# Designing an antibody against UPF0251 protein PYRAB12660

The target is UPF0251 protein PYRAB12660 from Pyrococcus abyssi.

Target sequence: MPFGWGRGRGRRRKRRMIGFLPQVRHFYPAIPPVSIRQPPIIMTYEEFEALRLVDYEGLTQEEAGKRMGVSRGTLWRALTSARKKVAQMLVEGRELIILPQGNEVVSDEE

Starting antibody Fv, numbered sequentially along each chain: VH: EVQLVESGGGLVQPGGSLRLSCAASGFTFSSYAMNWVRQAPGKGLEWVGQILDKRRGSTTHYAESVKGRFTISRDDSKNSLYLQMNSLKTEDTAVYYCARDNIEQLSLDYWGQGTTVTVSS VL: DIVMTQTPLSLSVTPGQPASISCKSSQSLDIDALYYFLNWVLQKPGQSPQRLIYEASKRASGVPDRFSGSGSGTDFTLKISRVEAEDVGVYYCMQTLLPPTFGQGTKLEIK

The predicted pose of the binder on its target:
Amino acid sequence: MPFGWGRGRGRRRKRRMIGFLPQVRHFYPAIPPVSIRQPPIIMTYEEFEALRLVDYEGLTQEEAGKRMGVSRGTLWRALTSARKKVAQMLVEGRELIILPQGNEVVSDEE
Amino acid sequence: EVQLVESGGGLVQPGGSLRLSCAASGFTFSSYAMNWVRQAPGKGLEWVGQILDKRRGSTTHYAESVKGRFTISRDDSKNSLYLQMNSLKTEDTAVYYCARDNIEQLSLDYWGQGTTVTVSS
Amino acid sequence: DIVMTQTPLSLSVTPGQPASISCKSSQSLDIDALYYFLNWVLQKPGQSPQRLIYEASKRASGVPDRFSGSGSGTDFTLKISRVEAEDVGVYYCMQTLLPPTFGQGTKLEIK
Repeated sequence: MPFGWGRGRGRRRKRRMIGFLPQVRHFYPAIPPVSIRQPPIIMTYEEFEALRLVDYEGLTQEEAGKRMGVSRGTLWRALTSARKKVAQMLVEGRELIILPQGNEVVSDEE
Repeated sequence: EVQLVESGGGLVQPGGSLRLSCAASGFTFSSYAMNWVRQAPGKGLEWVGQILDKRRGSTTHYAESVKGRFTISRDDSKNSLYLQMNSLKTEDTAVYYCARDNIEQLSLDYWGQGTTVTVSS
Repeated sequence: DIVMTQTPLSLSVTPGQPASISCKSSQSLDIDALYYFLNWVLQKPGQSPQRLIYEASKRASGVPDRFSGSGSGTDFTLKISRVEAEDVGVYYCMQTLLPPTFGQGTKLEIK
């Protein structure tokens, strides 16, 4: 993994199972609402996967957590954050970038 | 290999104009935002301006000290970045560098060798 | 604009000894305590600037591991565990959260 580090529970970053890497990682408003450069909104691969599994694929949070190798609580926090970031992107017309955080294990999804 | 080579520097009188170029190779130029950074003799680095990649509309931004006098442009078909400098002042005397913006690494990852602009009566 | 303030502005170090440079920004440079918009750039004598550290702590390719970056929020530090003669030059911190701005530079010299 080109990014980061990790550990087990409470002492290191746990690995996250990512079933689908985003093909498009930069979202930019075609007509930005302001001319002044604004900081990008950054979504992690974990947040993207949580959003994909629950809101796109329709899994329960518990099922998505199992798929990702995280607790339901961890999944809920990632999903809540992901939803807010999408809403923020739409409301503020800001660039959104999807970046790894270094604890991802990528597998093919069938 | 990523390469950035600036050219077009020289001696010019106050009030004059000069156009700098930065030739890029070794990467898909149109996919990257580009920056101009300058360094006055014996001084530190000062950001001059940027031009965003083609997908972001090649939008430009400038330091307040050069706004209205300097214009950044790009020609993606020629892999070239330009800095048009008008109404030059002695305080514009500097080495001018182009630098590539790597949005995924949140940094300026490659710098050119620089071209020297001297504004002197 | 985000103002970047470096200390010290000049540093003279005996070879083999450690060096430390501080950089403070006028506003926070991290998002989610995960993504850091703080960079360190080195300009060796007679050379153009080159990237040293990105994302506060990640070494650019080819940078020796005696260089380490740390910090968060508005306070960042570059450390050289053991200064060598080739490390002379001017070190700049730079932010990329907004259009880039630089610290004043810290000139590193060998005693």

All structures and binding effects described here are computed predictions, not measurements.

## The target's strands and neighbouring loops

The first variant combines heavy-chain R56F with light-chain Y35F and L97W. In the starting design, heavy-chain R56 lies against target Y28 and forms a salt bridge with target E95. Light-chain Y35 covers target I42, T44 and L99 and hydrogen bonds to the L99 backbone, while light-chain L97 rests on target P39.

Predicted affinity falls sharply, and the antibody cannot be placed reliably on the target. With three simultaneous mutations, none can be singled out. The starting design remains the parent sequence, the best so far and the basis for the next variant.

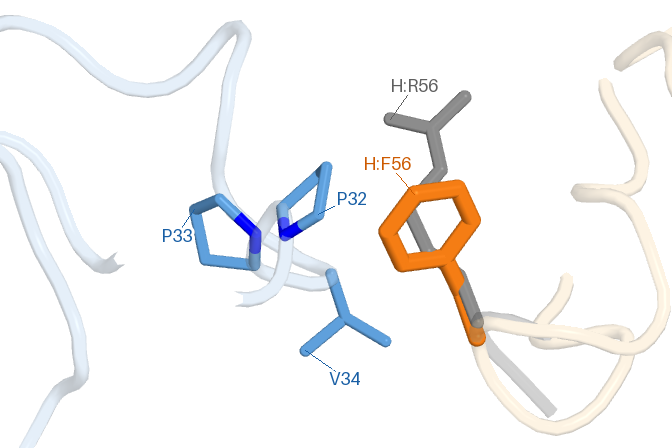
Heavy-chain R56F near target P32, P33 and V34, with the old antibody overlaid on the new pose, the old side chain gray, the new one orange and target residues blue. Dashes in these pictures mark polar contacts in a single prediction; only those that persist from model to model count as bonds in the text.

The next variant carries light-chain D32N, L34D and Y35F, all in CDR-L1. In that loop, D32 forms a salt bridge with target K85, L34 only grazes target R13, T44 and Q101, and Y35 sits on the target's strands.

Predicted affinity rises slightly, and all three mutations enter the parent sequence. Light-chain N32 gives up the salt bridge, but D34 gains one with target R13 and a hydrogen bond to target Q101. Light-chain F35 loses the hydroxyl's hydrogen bond, keeps the ring's contacts and adds target Q101. Heavy-chain L106 also meets target L99. The new polar pairings may outweigh those lost, though the individual contributions are not separated.

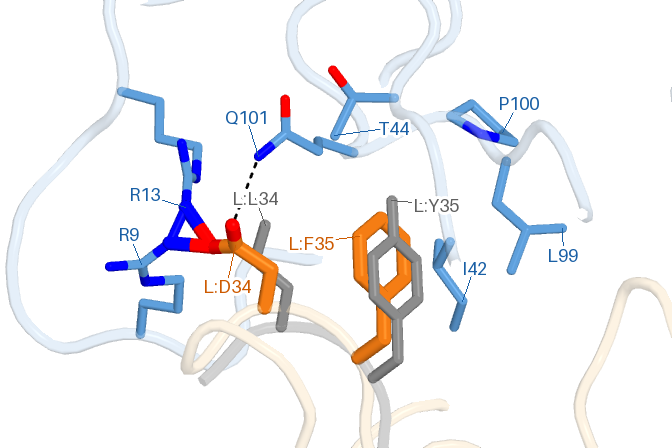
Light-chain Y35F and L34D among target R13, I42, T44, L99 and Q101.

Light-chain F35W enlarges the ring that lies on target I42, T44, L99 and Q101. Predicted affinity falls steeply. No dependable pose emerges, but a site that accommodates tyrosine and phenylalanine may lack room for tryptophan's fused rings.

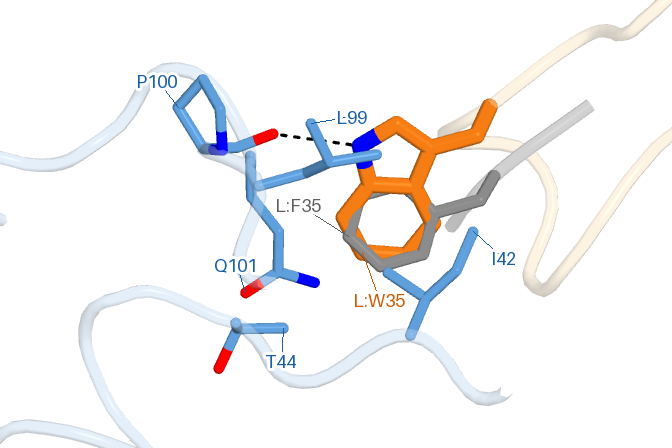
Light-chain F35W beside target I42, T44, L99, P100 and Q101.

## Heavy-chain CDR-H2 and CDR-H3

Heavy-chain E104G removes a side chain that forms a salt bridge with target R25 and leans on target L99. The result is a large fall in predicted affinity, with no reliable model of the complex. Glycine can supply neither side-chain contact, and it probably makes CDR-H3 more flexible too.

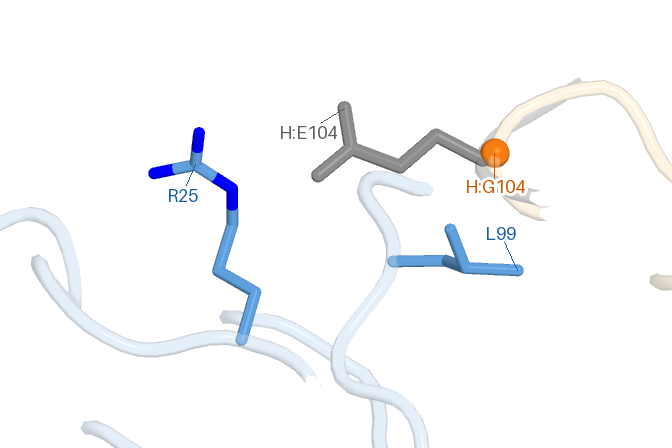
Heavy-chain E104G with target R25 and L99.

Heavy-chain R56M replaces an arginine that touches target H26 and Y28 and pairs with target E95, but also sits near the like charge of target R37. Predicted affinity falls far below that of the parent sequence, and the pose is uncertain. Methionine is long and flexible but neutral, so losing the salt bridge likely costs more than easing the repulsion gains.

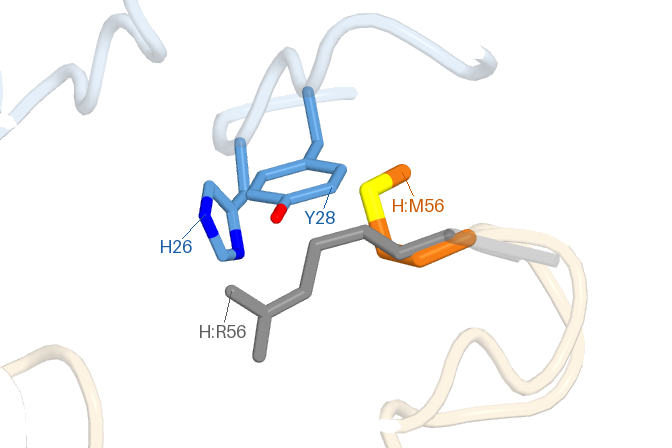
Heavy-chain R56M near target H26 and Y28, with the old antibody overlaid on the new pose.

Heavy-chain L106M exchanges one hydrophobic residue for another where CDR-H3 meets target L99. Predicted affinity falls sharply. There are no trustworthy new contacts to explain so large an effect, although leucine's branched shape may fit better than methionine's flexible chain.

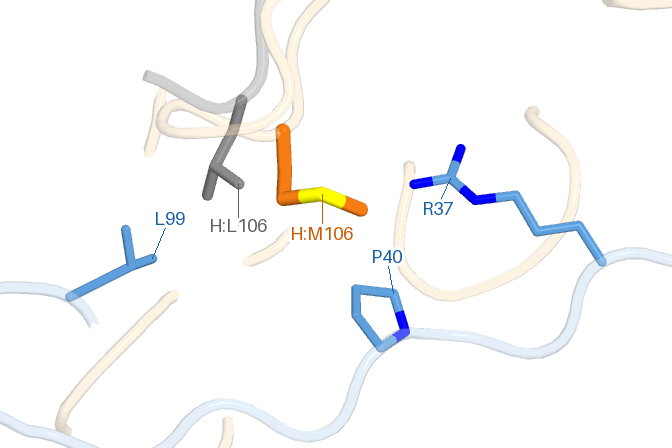
Heavy-chain L106M with target R37, P40 and L99.

## Around target R37

Heavy-chain L52E puts an acid in place of a leucine that only brushes target Y28 and R37. Predicted affinity is essentially unchanged, and the parent sequence keeps leucine. The glutamate hardly reaches target R37 and forms no salt bridge. As the pose shifts, heavy-chain R55 gains contact with target Y28, and heavy-chain H61 with target S35 and I36. Heavy-chain I103 and L106 lose target H26 and L99, respectively. These changes plausibly cancel.

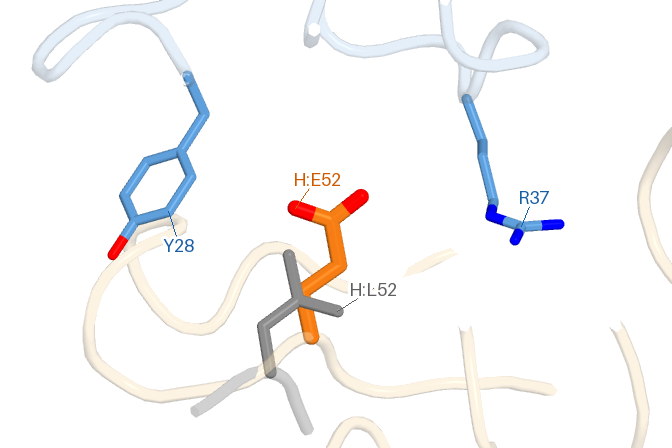
Heavy-chain L52E with target Y28 and R37.

Light-chain P99N changes a CDR-L3 proline that rests against target R37. A slight rise in predicted affinity follows, and the mutation is carried forward. The asparagine itself makes little contact. In the shifted pose, however, the backbone of light-chain T96 hydrogen bonds to target R37, which no longer crowds the positive charge of heavy-chain R56. The benefit seems indirect, perhaps because removing proline lets the loop adjust.

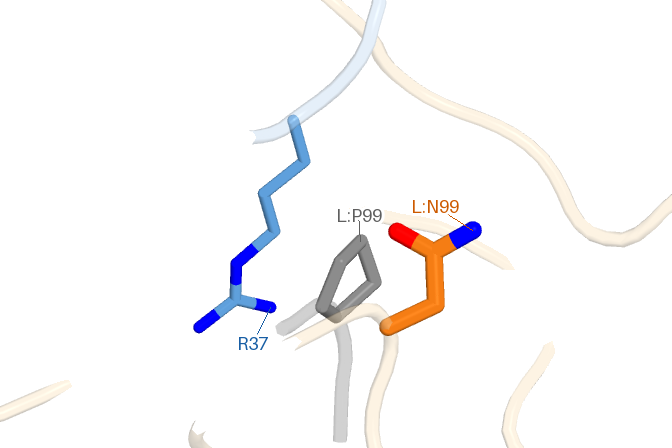
Light-chain P99N beside target R37.

## Light-chain CDR-L1 and the heavy-chain loops

Light-chain D34E lengthens the acid that pairs with target R13 and hydrogen bonds to target Q101. Predicted affinity falls slightly, so aspartate stays. Glutamate keeps both interactions, and other light-chain residues pick up target M1, but light-chain F35 loses contact with target Q101. The extra length may disturb that neighbouring packing, though the contacts give no clear explanation.

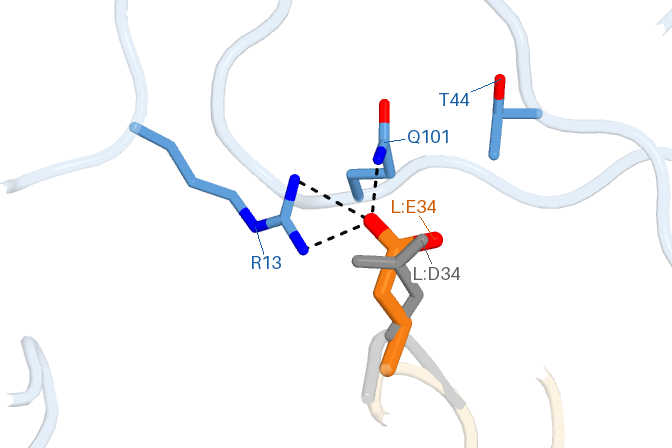
Light-chain D34E with target R13, T44 and Q101.

Another variant joins heavy-chain R56W and E104Y with light-chain D34S. The three original residues form salt bridges with target E95, R25 and R13, respectively, and between them also contact target H26, Y28, L99 and Q101. Predicted affinity falls steeply, leaving no convincing pose. The earlier heavy-chain R56M result suggests that losing the arginine could be enough, so this variant says little about the other two mutations.

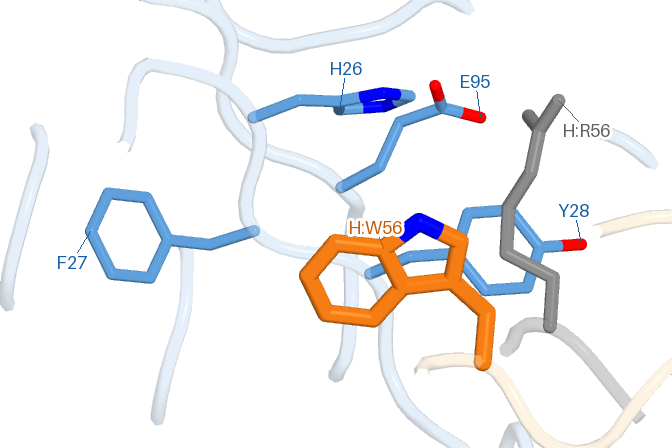
Heavy-chain R56W with target H26, F27, Y28 and E95.

Heavy-chain L106F introduces a ring in place of the leucine, which touches target I42 in the current parent sequence. The fall in predicted affinity is large, and the antibody's placement is unresolved. Since methionine fares similarly, this position probably needs leucine's size and shape as well as its hydrophobicity.

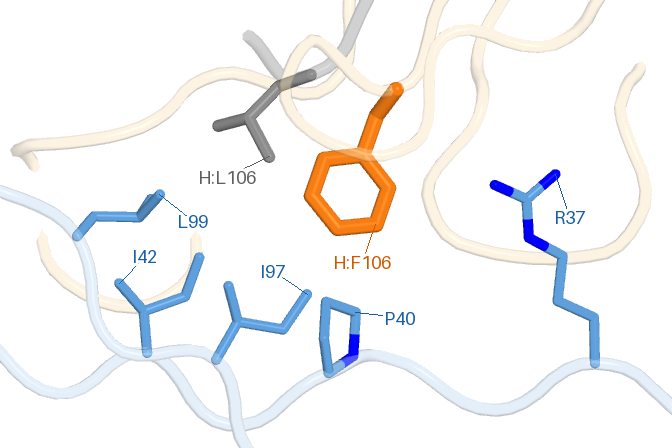
Heavy-chain L106F among target R37, P40, I42, I97 and L99.

Light-chain D34Q substitutes a neutral amide for the acid that engages target R13 and Q101. Predicted affinity holds about level, and the parent sequence keeps aspartate. Both old interactions disappear, but the glutamine's backbone hydrogen bonds to target R9. That arginine also lies against light-chain F35 and Y36 and forms a salt bridge with light-chain E55. The target's arginine-rich segment appears to offer alternative partners, making this negative charge dispensable.

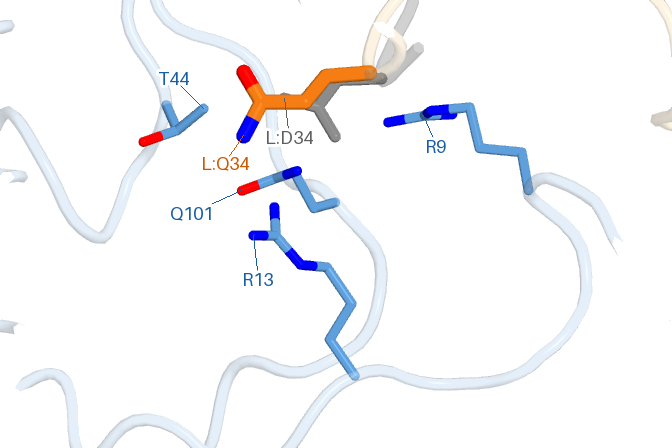
Light-chain D34Q with target R9, R13, T44 and Q101.

## Heavy-chain CDR-H2 and the light-chain loops

Heavy-chain R56F now comes with light-chain N32D and L98D. Heavy-chain R56 contacts target H26, Y28 and E95, while light-chain N32 has no consistent partner. Light-chain L98 touches target P39 and hydrogen bonds through its backbone to target R37.

Predicted affinity falls, and the antibody adopts a different pose. Heavy-chain F56 lies against target E47, R77 and A78, with a backbone hydrogen bond to target K85, and light-chain D98 pairs with target K84. These contacts apparently do not make up for the arrangement they replace.

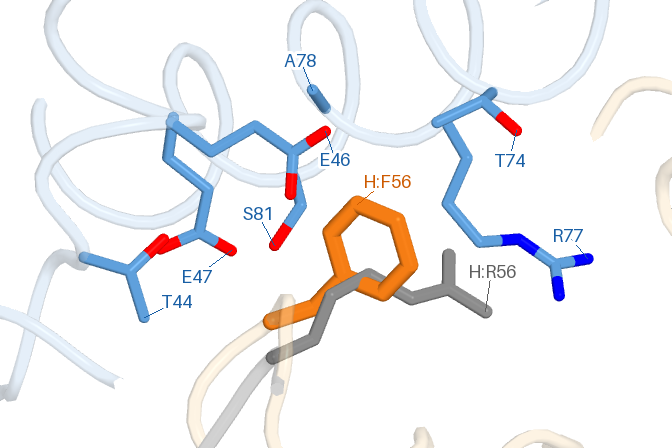
Heavy-chain R56F near target E47, R77 and A78, with the old antibody overlaid on the new pose.

The following variant combines heavy-chain R56M with light-chain A33D and P100W. The arginine again starts against target H26, Y28 and E95, whereas light-chain A33 and P100 only skim target R13 and R37, respectively. Predicted affinity falls sharply, with no well-defined complex. Heavy-chain R56M does this alone, so it is a likely cause, and the light-chain mutations do not rescue it.

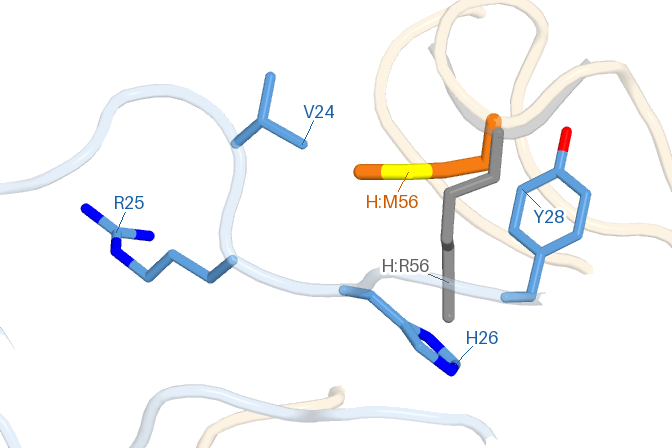
Heavy-chain R56M near target V24, R25, H26 and Y28, with the old antibody overlaid on the new pose.

## Heavy-chain CDR-H3 at target R25

Heavy-chain E104F puts an aromatic ring in place of the glutamate that pairs with target R25 and touches target L99. Predicted affinity rises, and the mutation is kept. The pose shifts, and the phenylalanine lies against target R25, H26 and L99. Arginine offers a long aliphatic stem and a flat charged head, both suitable neighbours for a ring. Together with the glycine result, this suggests that packing matters more here than the salt bridge. Tyrosine appears at this position only alongside other mutations, so its own effect is unknown.

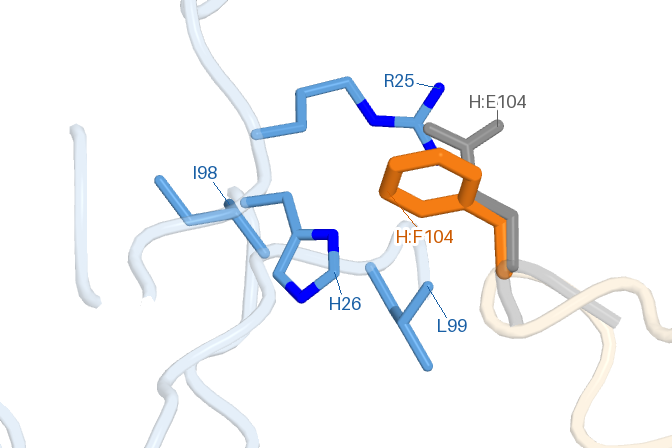
Heavy-chain E104F with target R25, H26, I98 and L99.

## The whole interface

The best design overall carries heavy-chain E104F and light-chain D32N, L34D, Y35F and P99N. Its predicted affinity is far above that of the starting design, and its interface is modelled with moderate confidence.

Final sequence: VH: EVQLVESGGGLVQPGGSLRLSCAASGFTFSSYAMNWVRQAPGKGLEWVGQILDKRRGSTTHYAESVKGRFTISRDDSKNSLYLQMNSLKTEDTAVYYCARDNIFQLSLDYWGQGTTVTVSS VL: DIVMTQTPLSLSVTPGQPASISCKSSQSLDINADFYFLNWVLQKPGQSPQRLIYEASKRASGVPDRFSGSGSGTDFTLKISRVEAEDVGVYYCMQTLLNPTFGQGTKLEIK

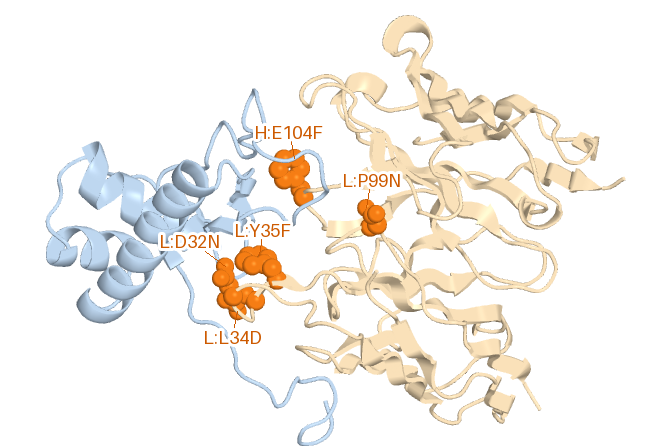
The final complex, with the target pale blue, the antibody pale orange and side chains that differ from the start as orange spheres.

The predictions favor well-fitted hydrophobic side chains over the target's strand residues I42, T44, I97 and L99. Light-chain I31, F35 and F37 and heavy-chain I103, F104 and L106 provide this cover. Among the residues tried, the preferences are a single aromatic ring at light-chain 35, phenylalanine at heavy-chain 104 and leucine at heavy-chain 106.

Around that patch, they favor arginine at heavy-chain 56, facing target H26, Y28 and E95. Target R37 takes hydrogen bonds from heavy-chain Q50 and the backbones of light-chain T96 and L98, with asparagine slightly preferred to proline at light-chain 99. Aspartate and glutamine serve about equally at light-chain 34.

The predictions argue against replacing heavy-chain R56, reducing heavy-chain 104 to glycine, changing heavy-chain L106 to methionine or phenylalanine, or enlarging light-chain 35 to tryptophan.